The target was 50S ribosomal protein L17 from the Parcubacteria group.

Target sequence: MRHRNKPTISSPFRRRDNSLFKNLAVSLILHENVKTTCSRAKIVRARVERFITKAKQGNLTARRALLRSLGREGAVRKLLEELGPRYKERNGGYTRIVKLGVRKGDGADISQISFV

Starting minibinder sequence: EPPEEELEDHPPGLSVDEFLPAATAQINAQIDRVYAEAGLTDPDQREEDFDYLLGVLFLRWEALKAQ

Structure prediction before any mutation:
């Protein structure tokens, strides 16, 4: 009785269907290349570079944290098995953003983010 | 009231390089306050909540820029 089921940890924040940066991060990890607005590219870069640095640790703690952040087994597997080892000798700067111009419909600045 | 509704919008004239640090500071302050009140200490839960709140603030900021 002293050890009940793991406590249900519910967020005090009402999480809605707001998965923008999670989905962008997963897309970048899986496809290694994403086109999006320049602002979104800079933000997703910050998140994905943290994920790669965590993946380089290669332990169960890193795996659990990545699964919790991304929720996508395939993306986590690629981080741990491909991207982490690929950038083992590099500290940060795993991505590159290239400006592609302005999107005609709404004038948004478009960039391509990819892995170095 | 949901705590994310207490977040203040950032000016639409900021660059993303100005927005991100400012949003990060507000989000961390909000999470610190809410977690202290709730007695929460799980760092993985904190990362999830941070990413969620960043999405909230960014989408609101992006919408303000489009106006």
């Amino acid at each position: 009785m002293r050890h009940r089921n793991k406590p249900t940890i519910s967020s005090p924040f009402r999480r809605r269907d707001n998965s923008l940066f999670k989905n962008l991060a997963v897309s970048l990890i899986l496809h290694e290349n994403v086109k999006t607005t320049c602002s979104r590219a800079k933000i997703v870069r910050a998140r994905v570079e943290r994920f790669i640095t965590k993946a380089k640790q290669g332990n169960l703690t890193a795996r659990r944290a990545l699964l919790r952040s991304l929720g996508r087994e395939g993306a986590v597997r690629k981080l741990l098995e491909e991207l982490g080892p690929r950038y083992k000798e590099r500290n940060g700067g795993y991505t590159r953003i290239v400006k592609l111009g302005v999107r005609k419909g709404d004038g948004a600045d478009i960039s391509q983010i990819s892995f170095v | 009231e949901p705590p994310e509704e207490e977040l203040e919008d950032h000016p639409p004239g900021l660059s993303v390089d100005e927005f991100l640090p400012a949003a990060t500071a507000q989000i961390n302050a909000q999470i610190d306050r809410v977690y202290a009140e709730a007695g929460l200490t799980d760092p993985d839960q904190r990362e999830e909540d941070f990413d969620y709140l960043l999405g909230v603030l960014f989408l609101r900021w992006e919408a303000l820029k489009a106006q």

Nothing was measured in the lab; all structures and effects on binding were computed predictions.

The first mutant of the starting design was E48Q/F58E, both in helix 2. Binder E48 had formed a salt bridge with target R15 and touched R68, while binder F58 had rested on target L20, F21, S39, R40 and I43. The pair made predicted binding much weaker. No reliable pose emerged, but a carboxylate on a largely hydrophobic patch was a plausible cost, as was the loss of the charge facing target R15.

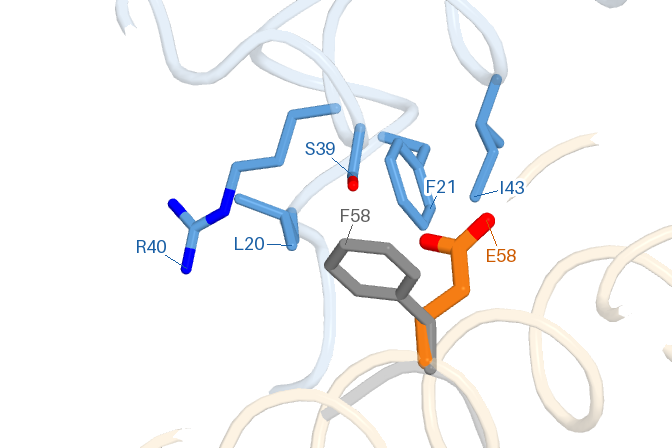
F58E overlaid on the starting pose, with the old side chain gray, the new one orange, and target L20, F21, S39, R40 and I43 blue. Here and below, any dashes link polar atoms that lie close in one sampled model; the discussion ignores those that don't recur across predictions.

F19L/Y52Q replaced an aromatic residue in each helix. Binder F19 had only grazed target I43, whereas binder Y52 had lain against target F13, R14 and R15 and hydrogen-bonded to the R14 backbone. The computed outcome was a greatly destabilized complex. The mutant could not be placed with confidence. Polar glutamine may have been a poor partner for target F13, though its effect could not be separated from that of F19L.

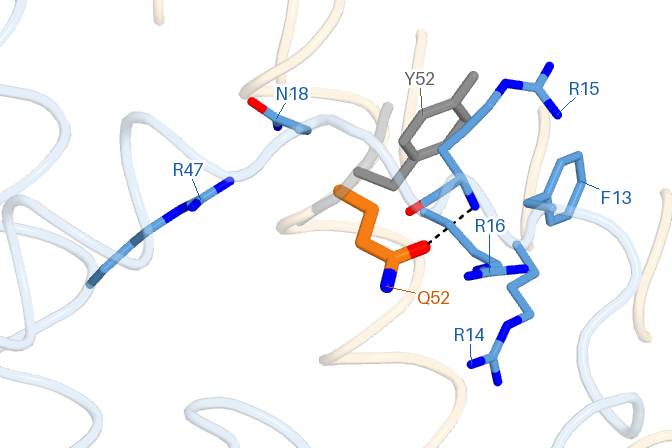
Y52Q with target F13, R14, R15, R16, N18 and R47.

E4D/E62L altered both ends of the binder. E4, in the N-terminal loop, had touched target F13 and R14 and hydrogen-bonded to the R14 backbone; E62, in helix 2, had paired with target R40. The prediction was that the mutant probably held the target less tightly. Its pose was uncertain, but leucine could not keep the salt bridge, and the shorter aspartate may have fallen short of the backbone.

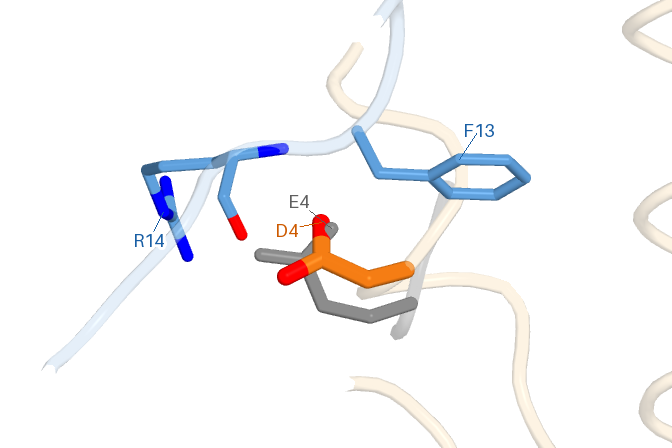
E4D beside target F13 and R14.

D44N/F58I changed helix 2, where D44 had leaned on target A65 and R68 and F58 had covered the patch around target F21 and I43. In short, the model pointed to worse binding. It offered no dependable contacts to explain this, although keeping position 58 hydrophobic was evidently not enough in this pairing.

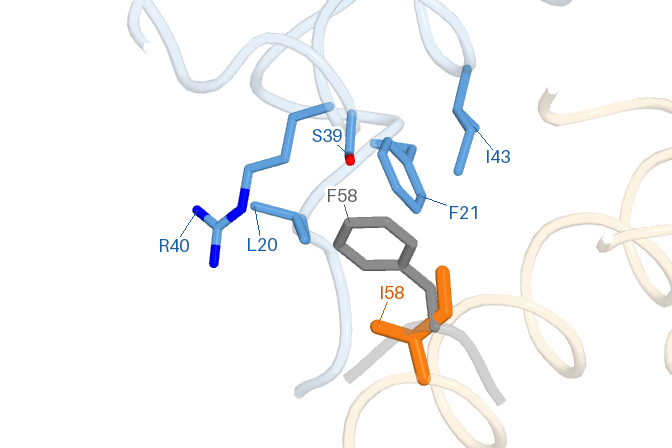
F58I overlaid on the starting pose, with target L20, F21, S39, R40 and I43.

E4D/F58W shortened the loop residue that had met target F13 and R14, and enlarged the ring that had sat on the target's F21 patch. These replacements made modelled binding far weaker. No trustworthy pose was found. The drop exceeded that of the earlier mutant containing E4D, which hinted that tryptophan was too bulky here.

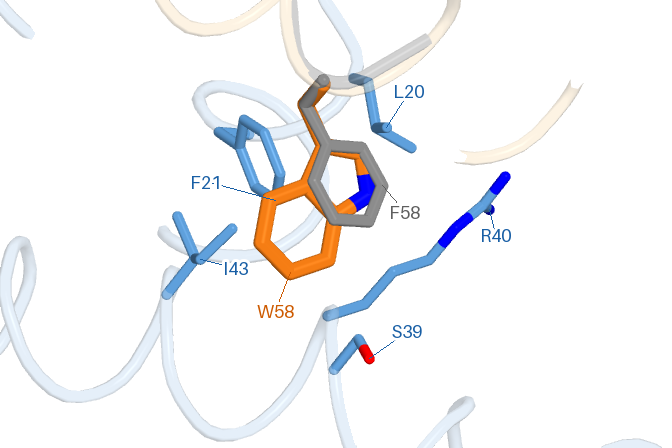
F58W overlaid on the starting pose, among target L20, F21, S39, R40 and I43.

F19L/F58H replaced two binder phenylalanines near target I43: F19 had brushed it, and F58 had pressed on it and its neighbours. The predicted outcome was a much less stable complex, with no settled arrangement. Histidine kept most of the ring's bulk while adding polarity, possibly a poor combination for this patch, but F19L may also have contributed.

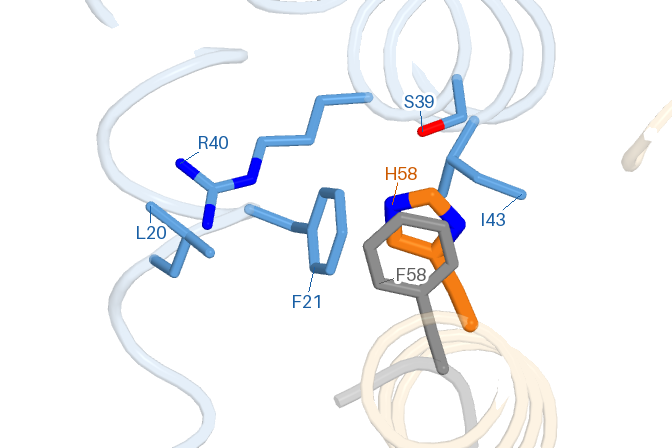
F58H with target L20, F21, S39, R40 and I43.

P3A/G55T replaced a loop proline that had touched target F13 and a helix 2 glycine that had just reached target N18 and F21. According to the model, this probably loosened the binder's hold. The pose was unresolved. A branched side chain may have crowded the spot where the helix passed the target, although this mutant alone could not assign the loss.

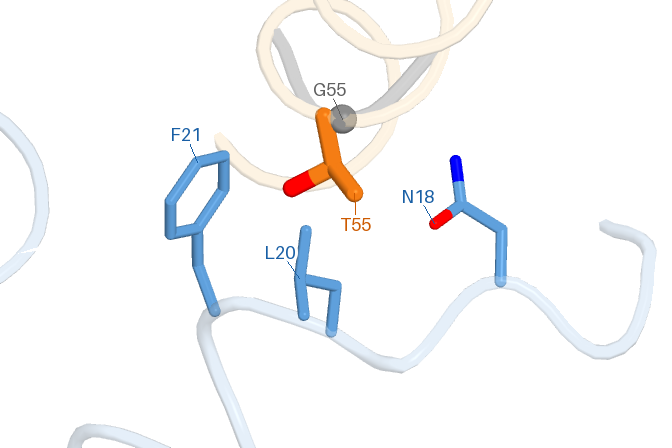
G55T overlaid on the starting pose, near target N18, L20 and F21.

I31M/D51E involved binder I31, in helix 1 against target F13, and binder D51, in helix 2 and salt-bridged to target R47. The short version was likely no change in predicted binding, and the starting design was kept. Both new residues retained those partners, suggesting that hydrophobicity and charge mattered more than exact shape. Elsewhere, the binder gained contacts with target I43 and T37 and lost others with R68, A65 and R50.

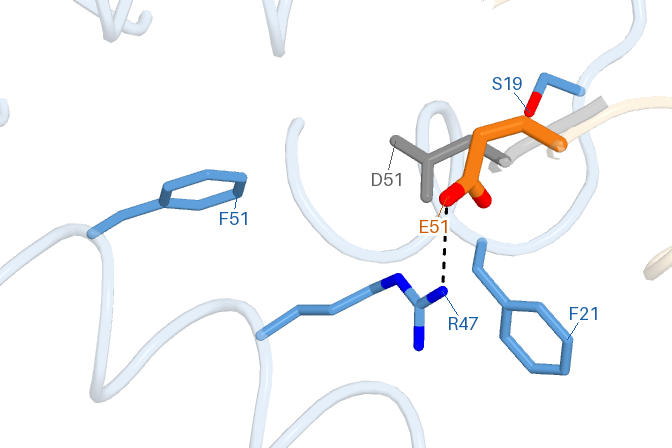
D51E with target S19, F21, R47 and F51.

In Q30E/L57Y, the helix 1 glutamine had lain against target F13, while the helix 2 leucine had made no lasting contact with the target. The pair made computed binding weaker. Neither new residue engaged the target steadily, and binder P3 also came off target F13. Thinner packing around that ring was a likely cause, though an effect of tyrosine on the binder's own fold remained possible.

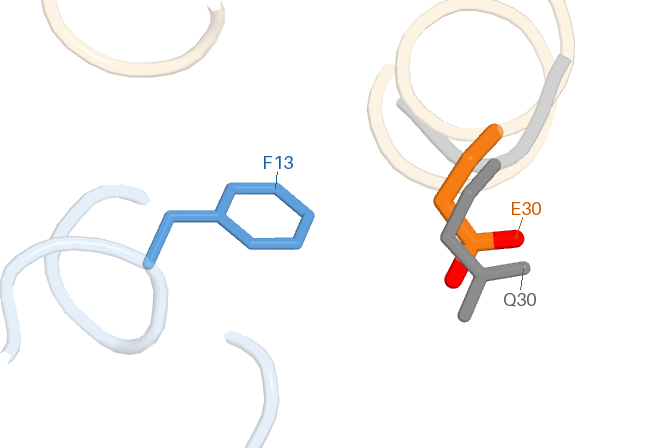
Q30E beside target F13.

L59A/E62K sat late in helix 2, where L59 had touched target L20 and E62 had formed a salt bridge with target R40. The modelled outcome was a destabilized complex. No pose was convincing, but chemistry suggested two costs: alanine offered less hydrophobic surface, and lysine set a positive charge opposite an arginine.

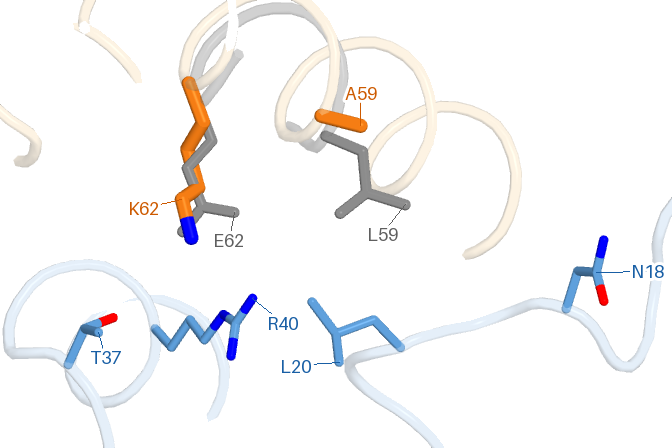
L59A/E62K with target N18, L20, T37 and R40.

D42L/F58E took away an acid in the loop between the helices, which had paired with target R68, and put one in place of the ring on the target's F21 patch. By prediction, the binder was probably left holding the target far less tightly. Its placement was unreliable. Both mutants containing F58E had now fared very poorly, suggesting that nearby target R40 could not compensate for a charge among hydrophobic side chains.

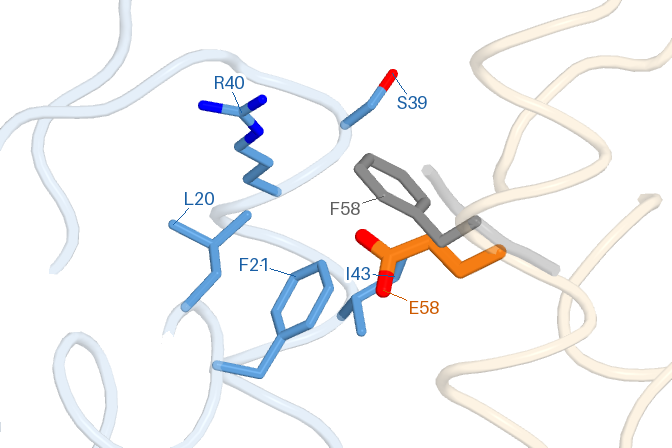
F58E among target L20, F21, S39, R40 and I43.

Y52R/F58K put basic residues in place of the helix 2 aromatics that had contacted target F13 to R15 and the F21 patch, respectively. In brief, much worse binding was expected. No clear pose emerged. Both sites included target arginines, so charge repulsion may have compounded the loss of hydrophobic packing.

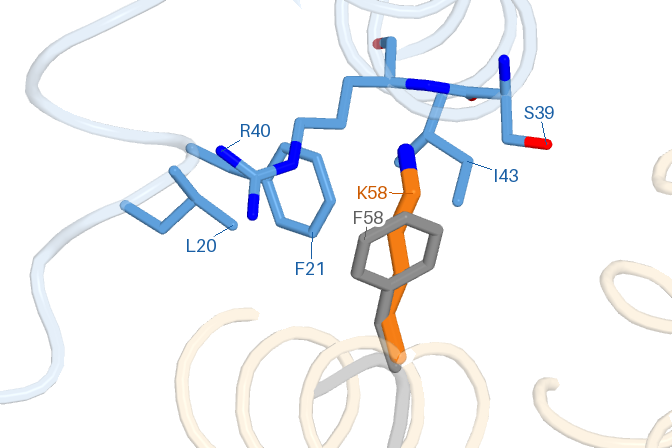
F58K overlaid on the starting pose, with target L20, F21, S39, R40 and I43.

L40G/F58S shrank two binder residues. L40, in the connecting loop, had rested on target P12, and F58 had spanned target L20, F21, S39, R40 and I43. The replacements made predicted binding stronger, and this mutant became the best design so far. G40 had no stable contact, while S58 still touched target F21 and I43. Binder D44 gained a salt bridge with target K54, binder F50 met target R50, and binder D51 met target F51, while binder D42 and D44 gave up their contacts around target A65 and R68. A small residue at 58 may have let helix 2 settle differently, perhaps helped by a more flexible loop.

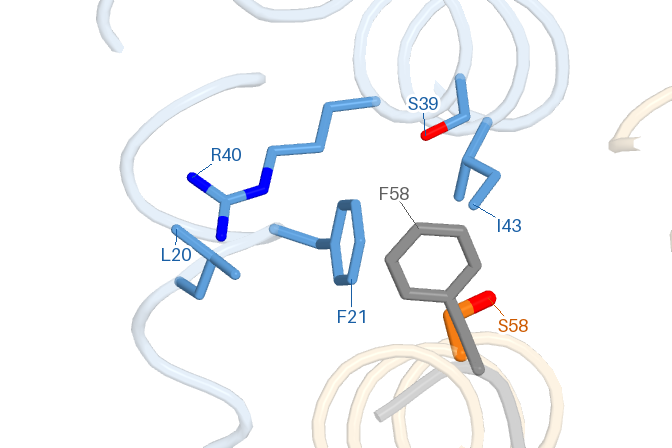
F58S with target L20, F21, S39, R40 and I43.

G55S/S58F was built on the L40G/F58S design, in which G55 had skimmed target N18, F21 and R47 and S58 had touched target F21 and I43. The predicted outcome was a less stable complex. S55 made only glancing contacts, and F58 recovered its old ones, but the binder shifted, losing the salt bridges from D44 to target K54 and from D49 to target R15, along with the packing of F50 on target R50. New contacts with target R68 and R47 apparently did not compensate. Added bulk on this helix face probably disturbed its seating.

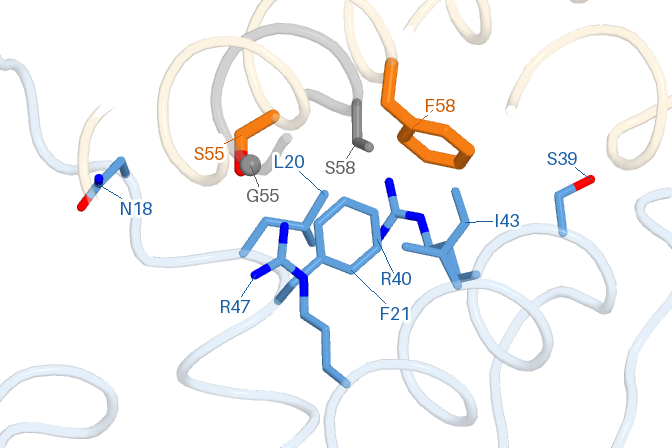
G55S/S58F with target N18, L20, F21, S39, R40, I43 and R47.

P3A/Y52L was also made on L40G/F58S. There, P3 had touched target P12 and F13, and Y52 had lain along target F13 to R16 with a hydrogen bond to the R14 backbone. In the model, the binder probably held the target more tightly, and both replacements were carried into the best design so far. A3 and L52 each contacted target F13. Binder P2 and E4 lost interactions with target R14, and binder D49 lost its salt bridge to target R15, so the contacts did not readily explain the gain. Leucine may have supplied the nonpolar surface that glutamine and arginine had not, while favoring the helix more than tyrosine, but its effect was not isolated.

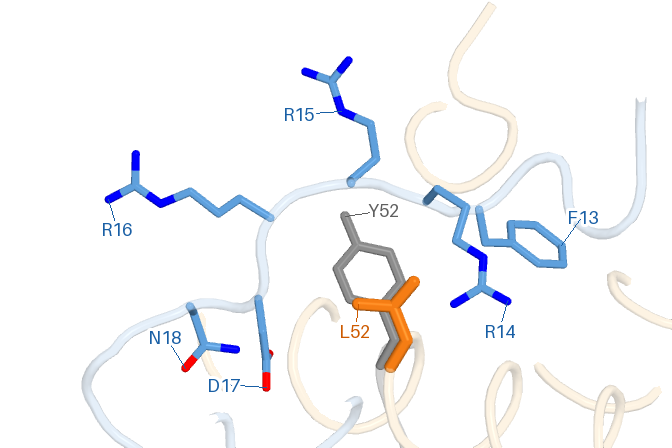
Y52L with target F13, R14, R15, R16, D17 and N18.

Q45E/G55T changed helix 2 of that new design, where Q45 had rested against target S11 and the backbone of G55 had hydrogen-bonded to target N18. The short version was that predicted binding was likely far worse. E45 only grazed target S11, T55 bonded to target R47 instead of N18, and binder L59 came off target L20. Threonine may have wedged the helix away from this stretch of the target.

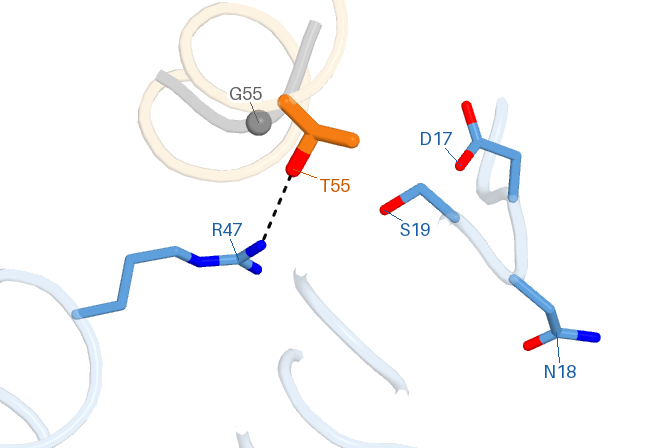
G55T with target D17, N18, S19 and R47.

T41D/G55T replaced the same glycine beside target N18, together with a loop threonine that had no persistent target contact. The pair made modelled binding much weaker than in the best design so far. D41 also found no steady partner, T55 merely brushed target S19 and R47, and binder L59 again lost target L20. The same loss alongside a different second replacement strengthened the inference that position 55 had no room for threonine.

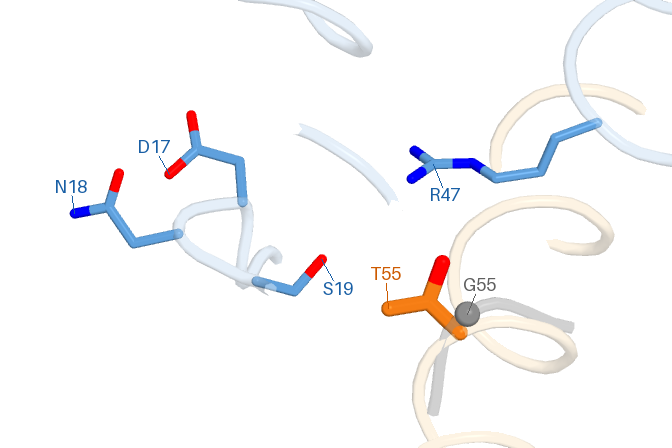
G55T near target D17, N18, S19 and R47.

T41D/S58F combined that loop replacement with one at the serine that had touched target F21 and I43. The computed outcome was a strongly destabilized complex. D41 stayed free of the target, and F58 regained its broad footprint as the pose moved. Salt bridges formed to target R68 and R47, but binder L20, F50 and D51 lost their packing on target K42, R50 and F51, respectively. Once more, the ring seemed to gain local contact at the expense of the overall fit.

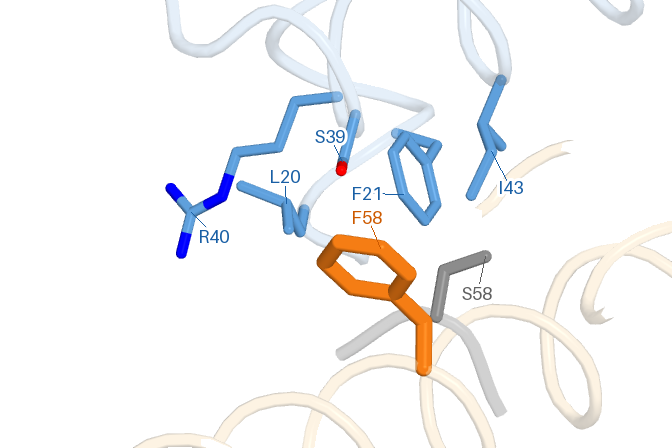
S58F with target L20, F21, S39, R40 and I43.

L20F/S58W enlarged binder L20, which had leaned on target K42 from helix 1, and binder S58, which had met target F21 and I43. The model indicated that this probably left the binder far less tightly bound than the best design so far. No credible pose was obtained. Crowding at 58 would agree with the other large residues tried there, though L20F may have added to it.

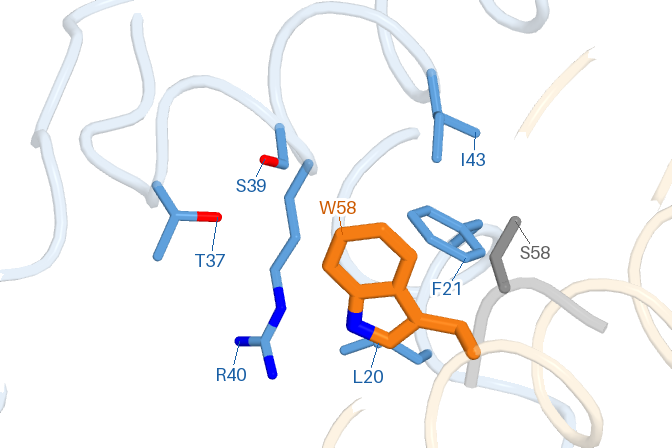
S58W with target L20, F21, T37, S39, R40 and I43.

The best design overall was P3A/L40G/Y52L/F58S, which was predicted to bind far better than the starting design and had a confidently modelled interface.

Final sequence: EPAEEELEDHPPGLSVDEFLPAATAQINAQIDRVYAEAGGTDPDQREEDFDLLLGVLSLRWEALKAQ

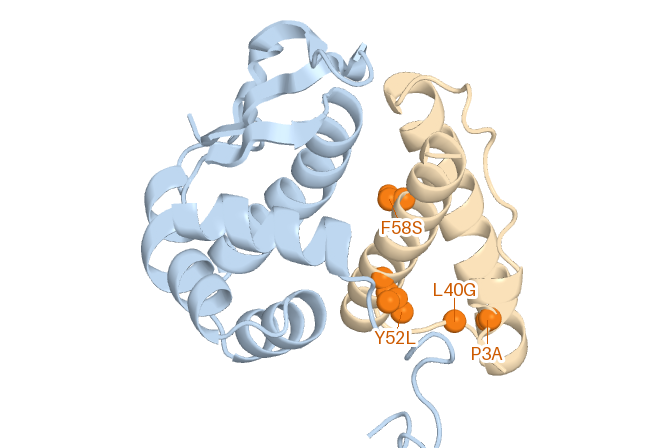
The whole final complex, with the target pale blue, the binder pale orange and the side chains that differ from the start as orange spheres.

The predictions favored a binder that surrounded target P12 and F13 with mostly nonpolar side chains. Binder A3, I31, V34, Y35, L52 and L53 did this, together with neutral Q30 and with D49, which also hydrogen-bonded to target S11. A second hydrophobic group, binder V16, F19, L20 and W61, covered target S39, K42 and I43. Acidic residues matched the target's positive charges: binder E4, D17, D44, E47, E48, D51 and E62 paired with target R15, K42, K54, R50, R68, R47 and R40, respectively. Many of these positions were never varied, and replacements always came in pairs, so individual preferences remained inferences.

The most consistent predicted preference was for small residues where helix 2 passed target N18, F21 and I43, namely glycine at 55 and serine at 58, even though phenylalanine at 58 touched more of the target. Methionine at 31 and glutamate at 51 were tolerated together. The predictions disfavored mutants that added a side chain at 55, put a bulky or charged residue at 58, placed glutamine or arginine at 52 or glutamate at 30, or removed the acid at 62 that faced target R40.